Side-chain changes in a minibinder for a bacterial AAA ATPase

The target is an AAA family ATPase from a Chloroflexia bacterium, or possibly one domain of that protein. Its binding site is built mostly from helices and loops, and mixes aromatic and aliphatic side chains with serines and charged residues.

Target sequence: MNSILTPALNHVYWIGGSPCSGKSSIAAALAAEFGFAIYSCDDAFYRHSEIVDPRLHPTFHRLSRASCDELWMRPVEIQVAEEIALYNEEFSLILNDLGAMPGDIPILAEGAALMPHLIDDLGISRDRAIWIVPWSTFQREHYSRREWRHRVLASCTDPDAAWTNWMERDIGFAGFVRDEAFRHERPCVVVDGAQSLDELTRLVRSQFGIGEEGVRRGRW

The binder is an 85-residue minibinder with three helices, starting from this sequence: SMKSRAEKTVEHMEKLAAKLQSLADRVAAAGSKSEAQELEKDSYQFQLKELMDVFSDAKPEMTEEQKKRFNKAFDKVLDLLKLLG

This is the structural model for those sequences.
Amino acid sequence: MNSILTPALNHVYWIGGSPCSGKSSIAAALAAEFGFAIYSCDDAFYRHSEIVDPRLHPTFHRLSRASCDELWMRPVEIQVAEEIALYNEEFSLILNDLGAMPGDIPILAEGAALMPHLIDDLGISRDRAIWIVPWSTFQREHYSRREWRHRVLASCTDPDAAWTNWMERDIGFAGFVRDEAFRHERPCVVVDGAQSLDELTRLVRSQFGIGEEGVRRGRW
Amino acid sequence: SMKSRAEKTVEHMEKLAAKLQSLADRVAAAGSKSEAQELEKDSYQFQLKELMDVFSDAKPEMTEEQKKRFNKAFDKVLDLLKLLG
């Protein structure tokens, strides 16, 4: 098929991962420090959900119209597989968005939709992409503090079971991301709450090779 | 203008509340909810789920005023979803 050309992406730094990883905060800190633009997959998700095509995005289209029980009361393994399928479908919309952004400043693209195999298929350099996921114990503790959970899930037949499934789906997705990053020999940071935002930001900055003191101050 | 993640998150919830209010008004005017309006309600429930994940990540960056605005819109969203049953 003669396809739409992939946009030039050599100005993009990619921060993938899963919920509860701190990836959005790290991206915000780096963008503020260096004047980079941010592309937030979570922010884009709302726009994408309004334009899904049932032929091109069948999983996204179906899930965006699903009841609470259809989203949360099915087996966790199915929910993880559907999340992966949805993000596979969404990736072309993400690439279109990035291609429409100005190319004259670097972009920090961050979000769970930026799965390792998708970035690897683009041939993105190892120093331009990193994944950040939580340990399951850290994620369970963080989720236990989400006081809103019963109110949001009230329309499910069993809100407690739905919440357990939501948490287990997100843990399963984090495991998938970690395993895929390892399989593709891509850097992946596993967070357990002991690392500060500053420490994680410095680690990502170092991985990306930006803001190195010698390069910025004295070599030129 | 460029907006912070915190402000974007609040605005997304406020927009969702407005969409649900419009749906509730149309359902009330019709006297019942059509099949198409049931699907519209379900799509807003889907958007709410994503918004709560984003809120959980953005909450440490929110001012107290942003949290107040978010919670007001969130309460309205939940009330309207209950009303639309």

Each variant makes one change to the parent sequence, meaning the best design up to that point, and is compared with it. All structures and outcomes here come from computational predictions judged at the interface, not from measurements.

Binder K8, on helix 1, forms a salt bridge with target D43. Would K8R be a gain or a loss for binding?

Result: A predicted gain, and K8R joins the parent sequence. Arginine keeps the salt bridge and also packs against D43, probably helped by its broad, flat charged group. Elsewhere, binder S56 gains a hydrogen bond to target W148, and binder D57 gains one to the backbone of target C20.

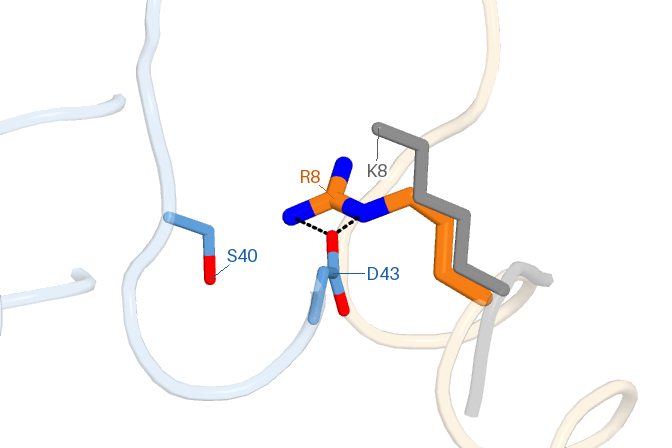
K8R beside target S40 and D43, with the old side chain in gray, the new one in orange and target residues in blue. In every panel, a dashed line is a polar contact in that particular model; the text counts only contacts that most of the models share.

Binder R8 now rests against target D43 and pairs with its charge. Does the R8H variant retain less affinity than the parent sequence?

Result: Yes, it is predicted to retain far less, and the binder can no longer be placed reliably on the target. Histidine is shorter than lysine or arginine and mostly uncharged, so it probably cannot supply their salt bridge.

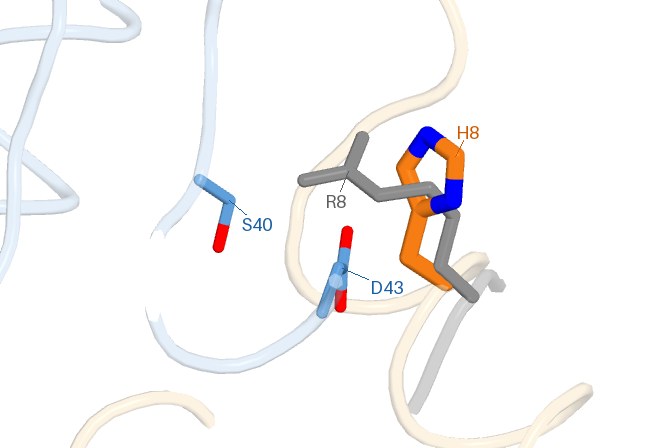
R8H beside target S40 and D43.

Binder F46, on helix 2, sits in a pocket lined by target F45, F60, L63, S64 and L71. Would F46H make binding worse or better?

Result: Far worse, by prediction, with no dependable bound structure to inspect. The pocket is largely hydrophobic and likely offers little in return for burying histidine's polar nitrogens.

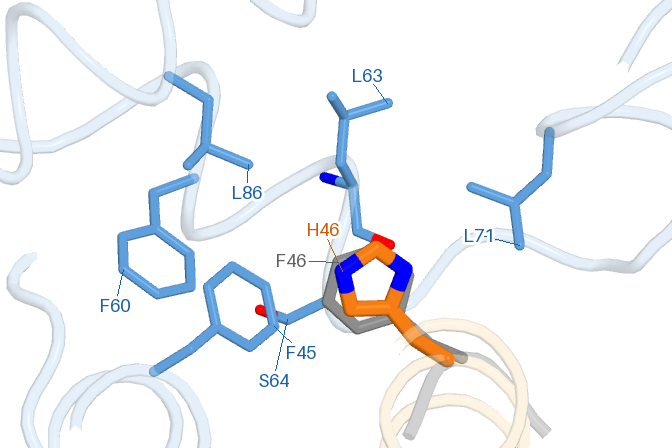
F46H among target F45, F60, L63, S64, L71 and L86.

Further along helix 2, binder V54 lies against target D42. Does V54F raise binding?

Result: It doesn't; it lowers predicted binding. Phenylalanine still touches target D42, but binder S56 loses its packing with target R146 and its hydrogen bond to target W148, and binder D57 lets go of the target C20 backbone. The rigid ring may nudge this stretch of helix out of place.

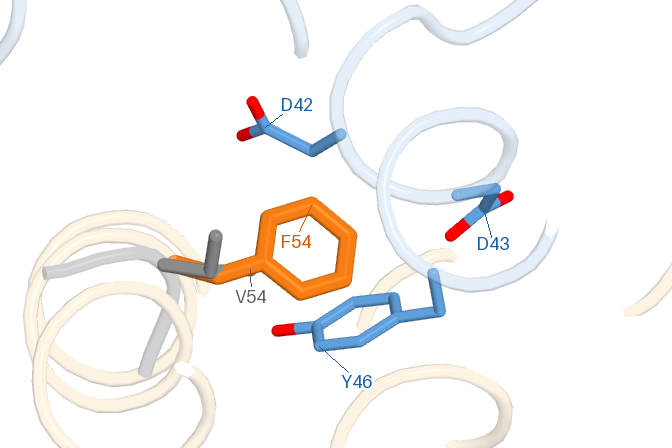
V54F near target D42, D43 and Y46.

Binder L48, also on helix 2, only grazes target V152. Which label fits L48V: beneficial, detrimental or neutral?

Result: Strongly detrimental in the prediction, which leaves the binder's placement uncertain. So light a contact does not explain the loss. One possibility is that valine, branched close to the backbone, supports the helix less well.

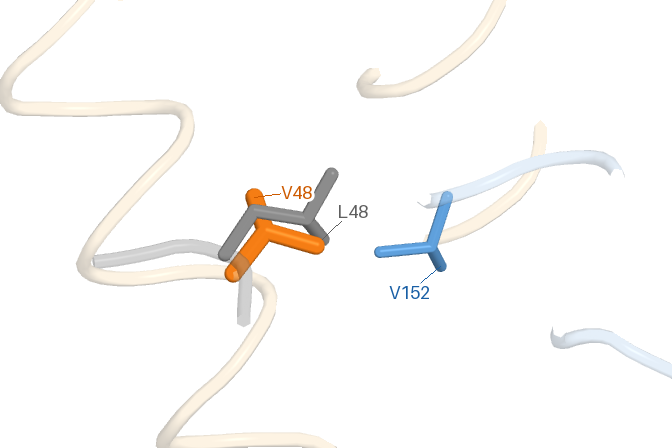
L48V next to target V152.

L48F puts an aromatic ring in place of the same leucine that brushes target V152. Can I order it without worrying about losing binding?

Result: No, binding is expected to drop sharply, and no convincing complex emerges. With both a smaller and a larger hydrophobic residue faring badly, leucine's particular shape may matter, perhaps for the binder's own packing.

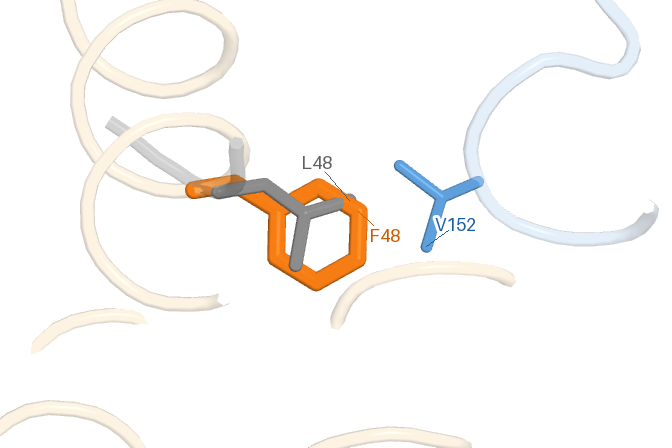
L48F next to target V152.

Binder M52, on helix 2, leans on W148 in a target loop. Would M52Q be a gain or a loss?

Result: A large predicted loss, with the bound arrangement left in doubt. Glutamine has roughly methionine's reach, but its polar amide is probably a poor substitute for a greasy, sulfur-containing chain against tryptophan.

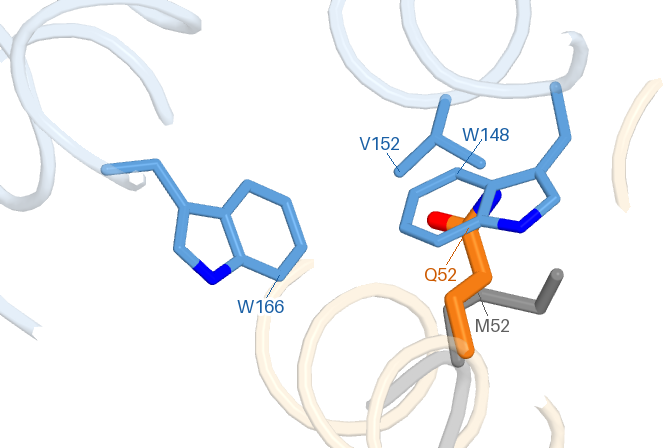
M52Q laid onto the parent's pose, with target W148, V152 and W166.

Near the start of helix 1, binder R5 touches target S24 and hydrogen-bonds to it. Does the R5W variant retain less affinity than the parent sequence?

Result: Yes, its modelled affinity is much lower. Tryptophan lies against target S24 and S25 without the hydrogen bond, and binder K49 ends up near the like charge of target R169. Both effects may contribute, and a pair of serines plausibly prefers a polar partner.

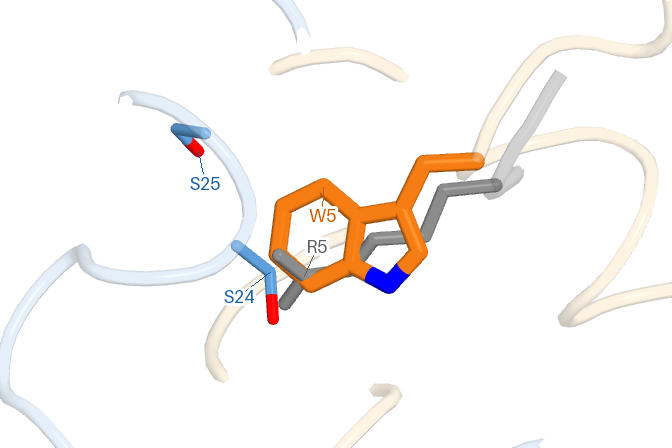
R5W beside target S24 and S25.

Back on helix 2, the ring of binder F46 nestles among target F45, F60, L63, S64 and L71. Would F46A make this a worse binder or a better one?

Result: It is predicted to be far worse, and how the binder sits on the target becomes unclear. Alanine's single methyl group probably leaves most of the pocket empty. Taken with the histidine variant, this suggests that the position needs both bulk and hydrophobic character.

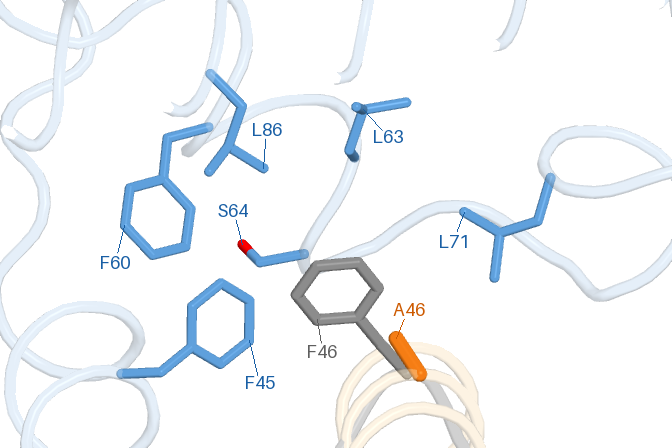
F46A laid onto the parent's pose, with target F45, F60, L63, S64, L71 and L86.

The binder's own D42, on helix 2, rests against R65 in a target loop. Does D42I raise binding?

Result: It doesn't; it lowers predicted binding a great deal. Isoleucine touches target R65 and A66, while binder Q45 loses its hydrogen bond to target S155. These contacts do not readily explain so large a drop, though a negative charge may be useful beside the arginine.

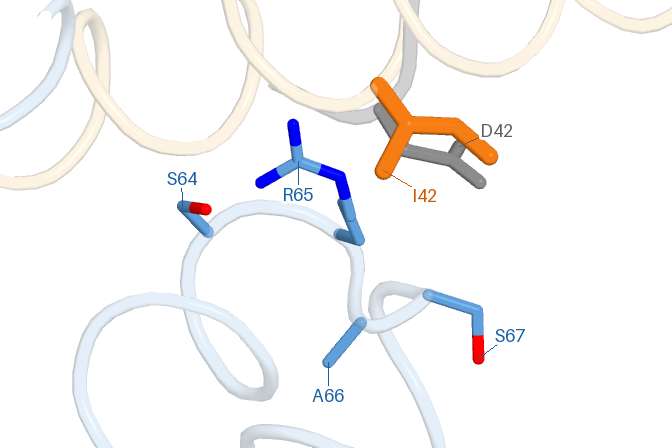
Binder D42I alongside target S64, R65, A66 and S67.

Binder E50, on helix 2, lies against target F45 and Y46, with its negative charge close to that of target D42. Is E50L beneficial, detrimental or neutral?

Result: Detrimental. Computed binding falls steeply, and there is no trustworthy model of the complex. Removing the repulsion is apparently not enough. Leucine may leave the target's aspartate covered without a polar partner.

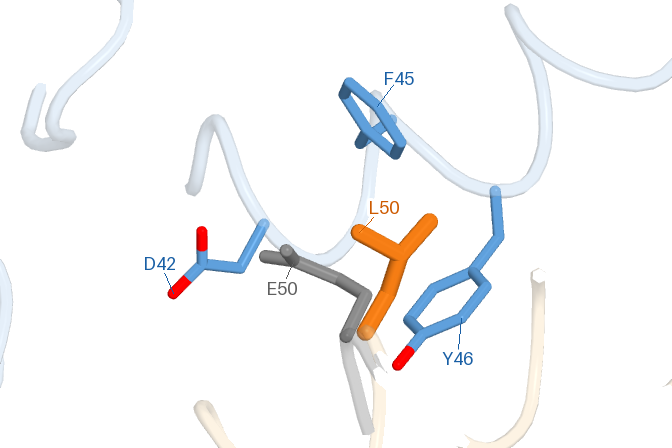
Binder E50L near target D42, F45 and Y46.

On helix 3, binder L78 sits against target R151. Can I order L78Y without fear of losing binding?

Result: No, binding is predicted to drop. Tyrosine keeps the contact with R151, and binder F74 now touches that arginine too. The contacts do not explain the decline.

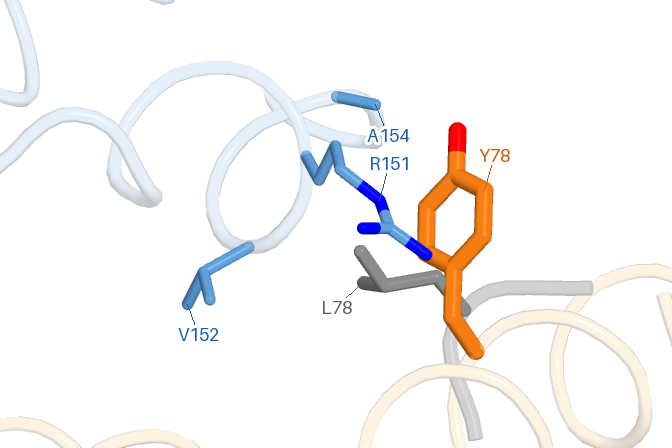
L78Y near target R151, V152 and A154.

E50H replaces the binder glutamate that touches target F45 and Y46 and sits near the like charge of target D42. Would it be a gain or a loss?

Result: A large predicted gain, and E50H joins K8R in the parent sequence. Histidine keeps the aromatic contacts and hydrogen-bonds to target D42, although binder Q45 loses its bond to target S155. The likely advantage over leucine is that histidine both removes the repulsion and gives the aspartate a partner.

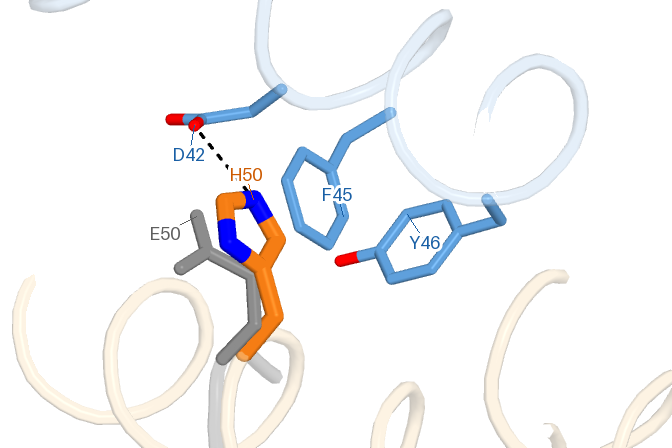
Binder E50H near target D42, F45 and Y46.

Binder K19, on helix 1, forms a salt bridge with the target's E50. Does the K19N variant retain less affinity than the parent sequence?

Result: Yes, it is expected to retain less. The short, neutral asparagine finds no lasting contact with the target, so the missing salt bridge is the likely cause. Binder H12 also stops packing against target D43, and binder H50 now packs against target D42, its hydrogen bond shifting to that residue's backbone.

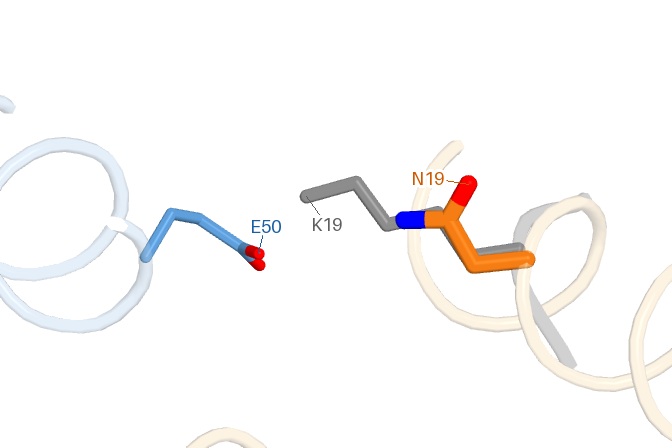
K19N opposite target E50.

Binder K49, on helix 2, lies among target L71, W72 and W166. Would K49F make binding worse or better?

Result: Better, by prediction, and K49F is carried forward. Phenylalanine keeps those contacts and also reaches target V152 and L153, suggesting that a ring fills this hydrophobic hollow better than a charged chain. Nearby, binder D42 meets target A66, binder M52 meets target V152, and binder Q45 regains its hydrogen bond to target S155.

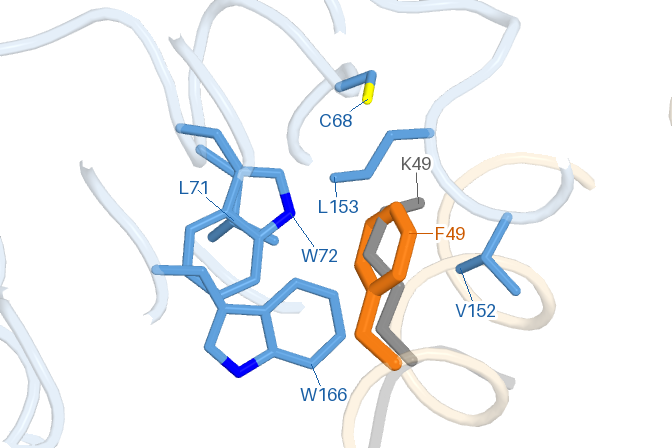
K49F among target C68, L71, W72, V152, L153 and W166.

Binder V54 still rests against target D42. Does V54Q raise binding?

Result: It doesn't; predicted binding is about the same, and valine stays. Glutamine keeps the packing and adds hydrogen bonds to target D43 and Y46. However, binder D53 loses its hydrogen bond to target W166, and binder D57 its salt bridge with target R146, so gains and losses may cancel.

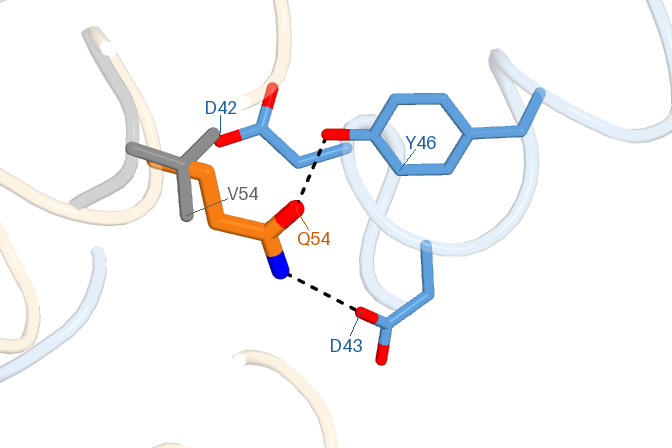
V54Q near target D42, D43 and Y46.

Binder Y44, on helix 2, makes only glancing contact with target E50. Is Y44K beneficial, detrimental or neutral?

Result: Detrimental, as modelled binding goes down. Lysine forms a salt bridge with target E50, and binder Q45 gains a hydrogen bond to the backbone of target C68. But binder L39 and D42 lose contact with target R65, binder D42 also leaves target A66, and binder K41 presses against the like-charged R65. The poorer fit along that loop probably outweighs the new bonds.

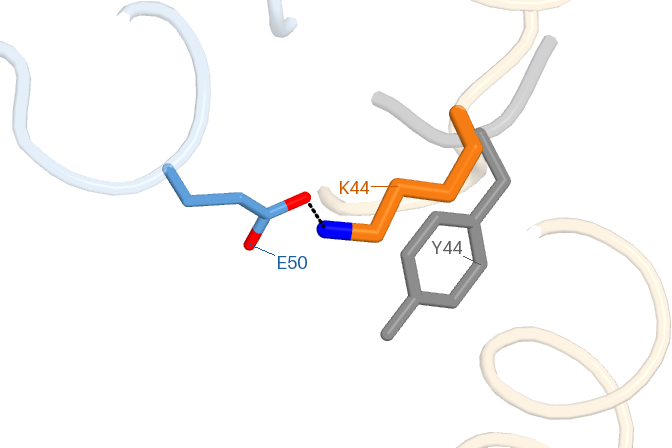
Y44K opposite target E50.

The best design of the series carries K8R, K49F and E50H. Its interface is modelled with confidence, and it is predicted to bind far better than the start.

Final sequence: SMKSRAERTVEHMEKLAAKLQSLADRVAAAGSKSEAQELEKDSYQFQLFHLMDVFSDAKPEMTEEQKKRFNKAFDKVLDLLKLLG

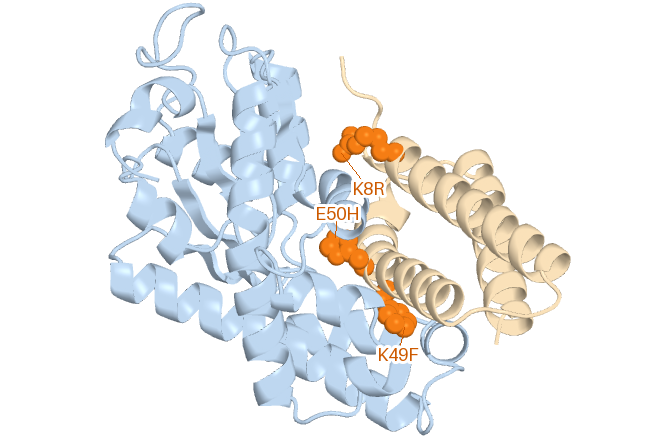
The whole final complex, with the target in pale blue, the binder in pale orange and the side chains changed by K8R, K49F and E50H as orange spheres.

The predictions favor a binder whose second helix covers the target's hydrophobic patches. That means phenylalanine at binder position 46 in the pocket around target F45 and F60, another at 49 against target W72 and W166, and methionine at 52 on target W148. Binder position 50 does best with histidine, which can lie against aromatic rings while hydrogen-bonding to target D42.

Around that center, they favor polar and charged partners: arginine at binder position 8 for target D43, lysine at 19 for target E50, arginine at 5 near target S24, and aspartate at 42 beside target R65. Leucine is preferred at binder positions 48 and 78, while 54 accepts valine or glutamine.

The things to avoid on the binder, going by the predictions, are a small or polar residue at 46, a polar one at 52, an acidic or purely aliphatic one at 50, loss of the charge at 8, 19 or 42, and bulky rings at 5, 48, 54 or 78. An added salt bridge, as with lysine at 44, is not favored when it comes at the expense of neighboring packing.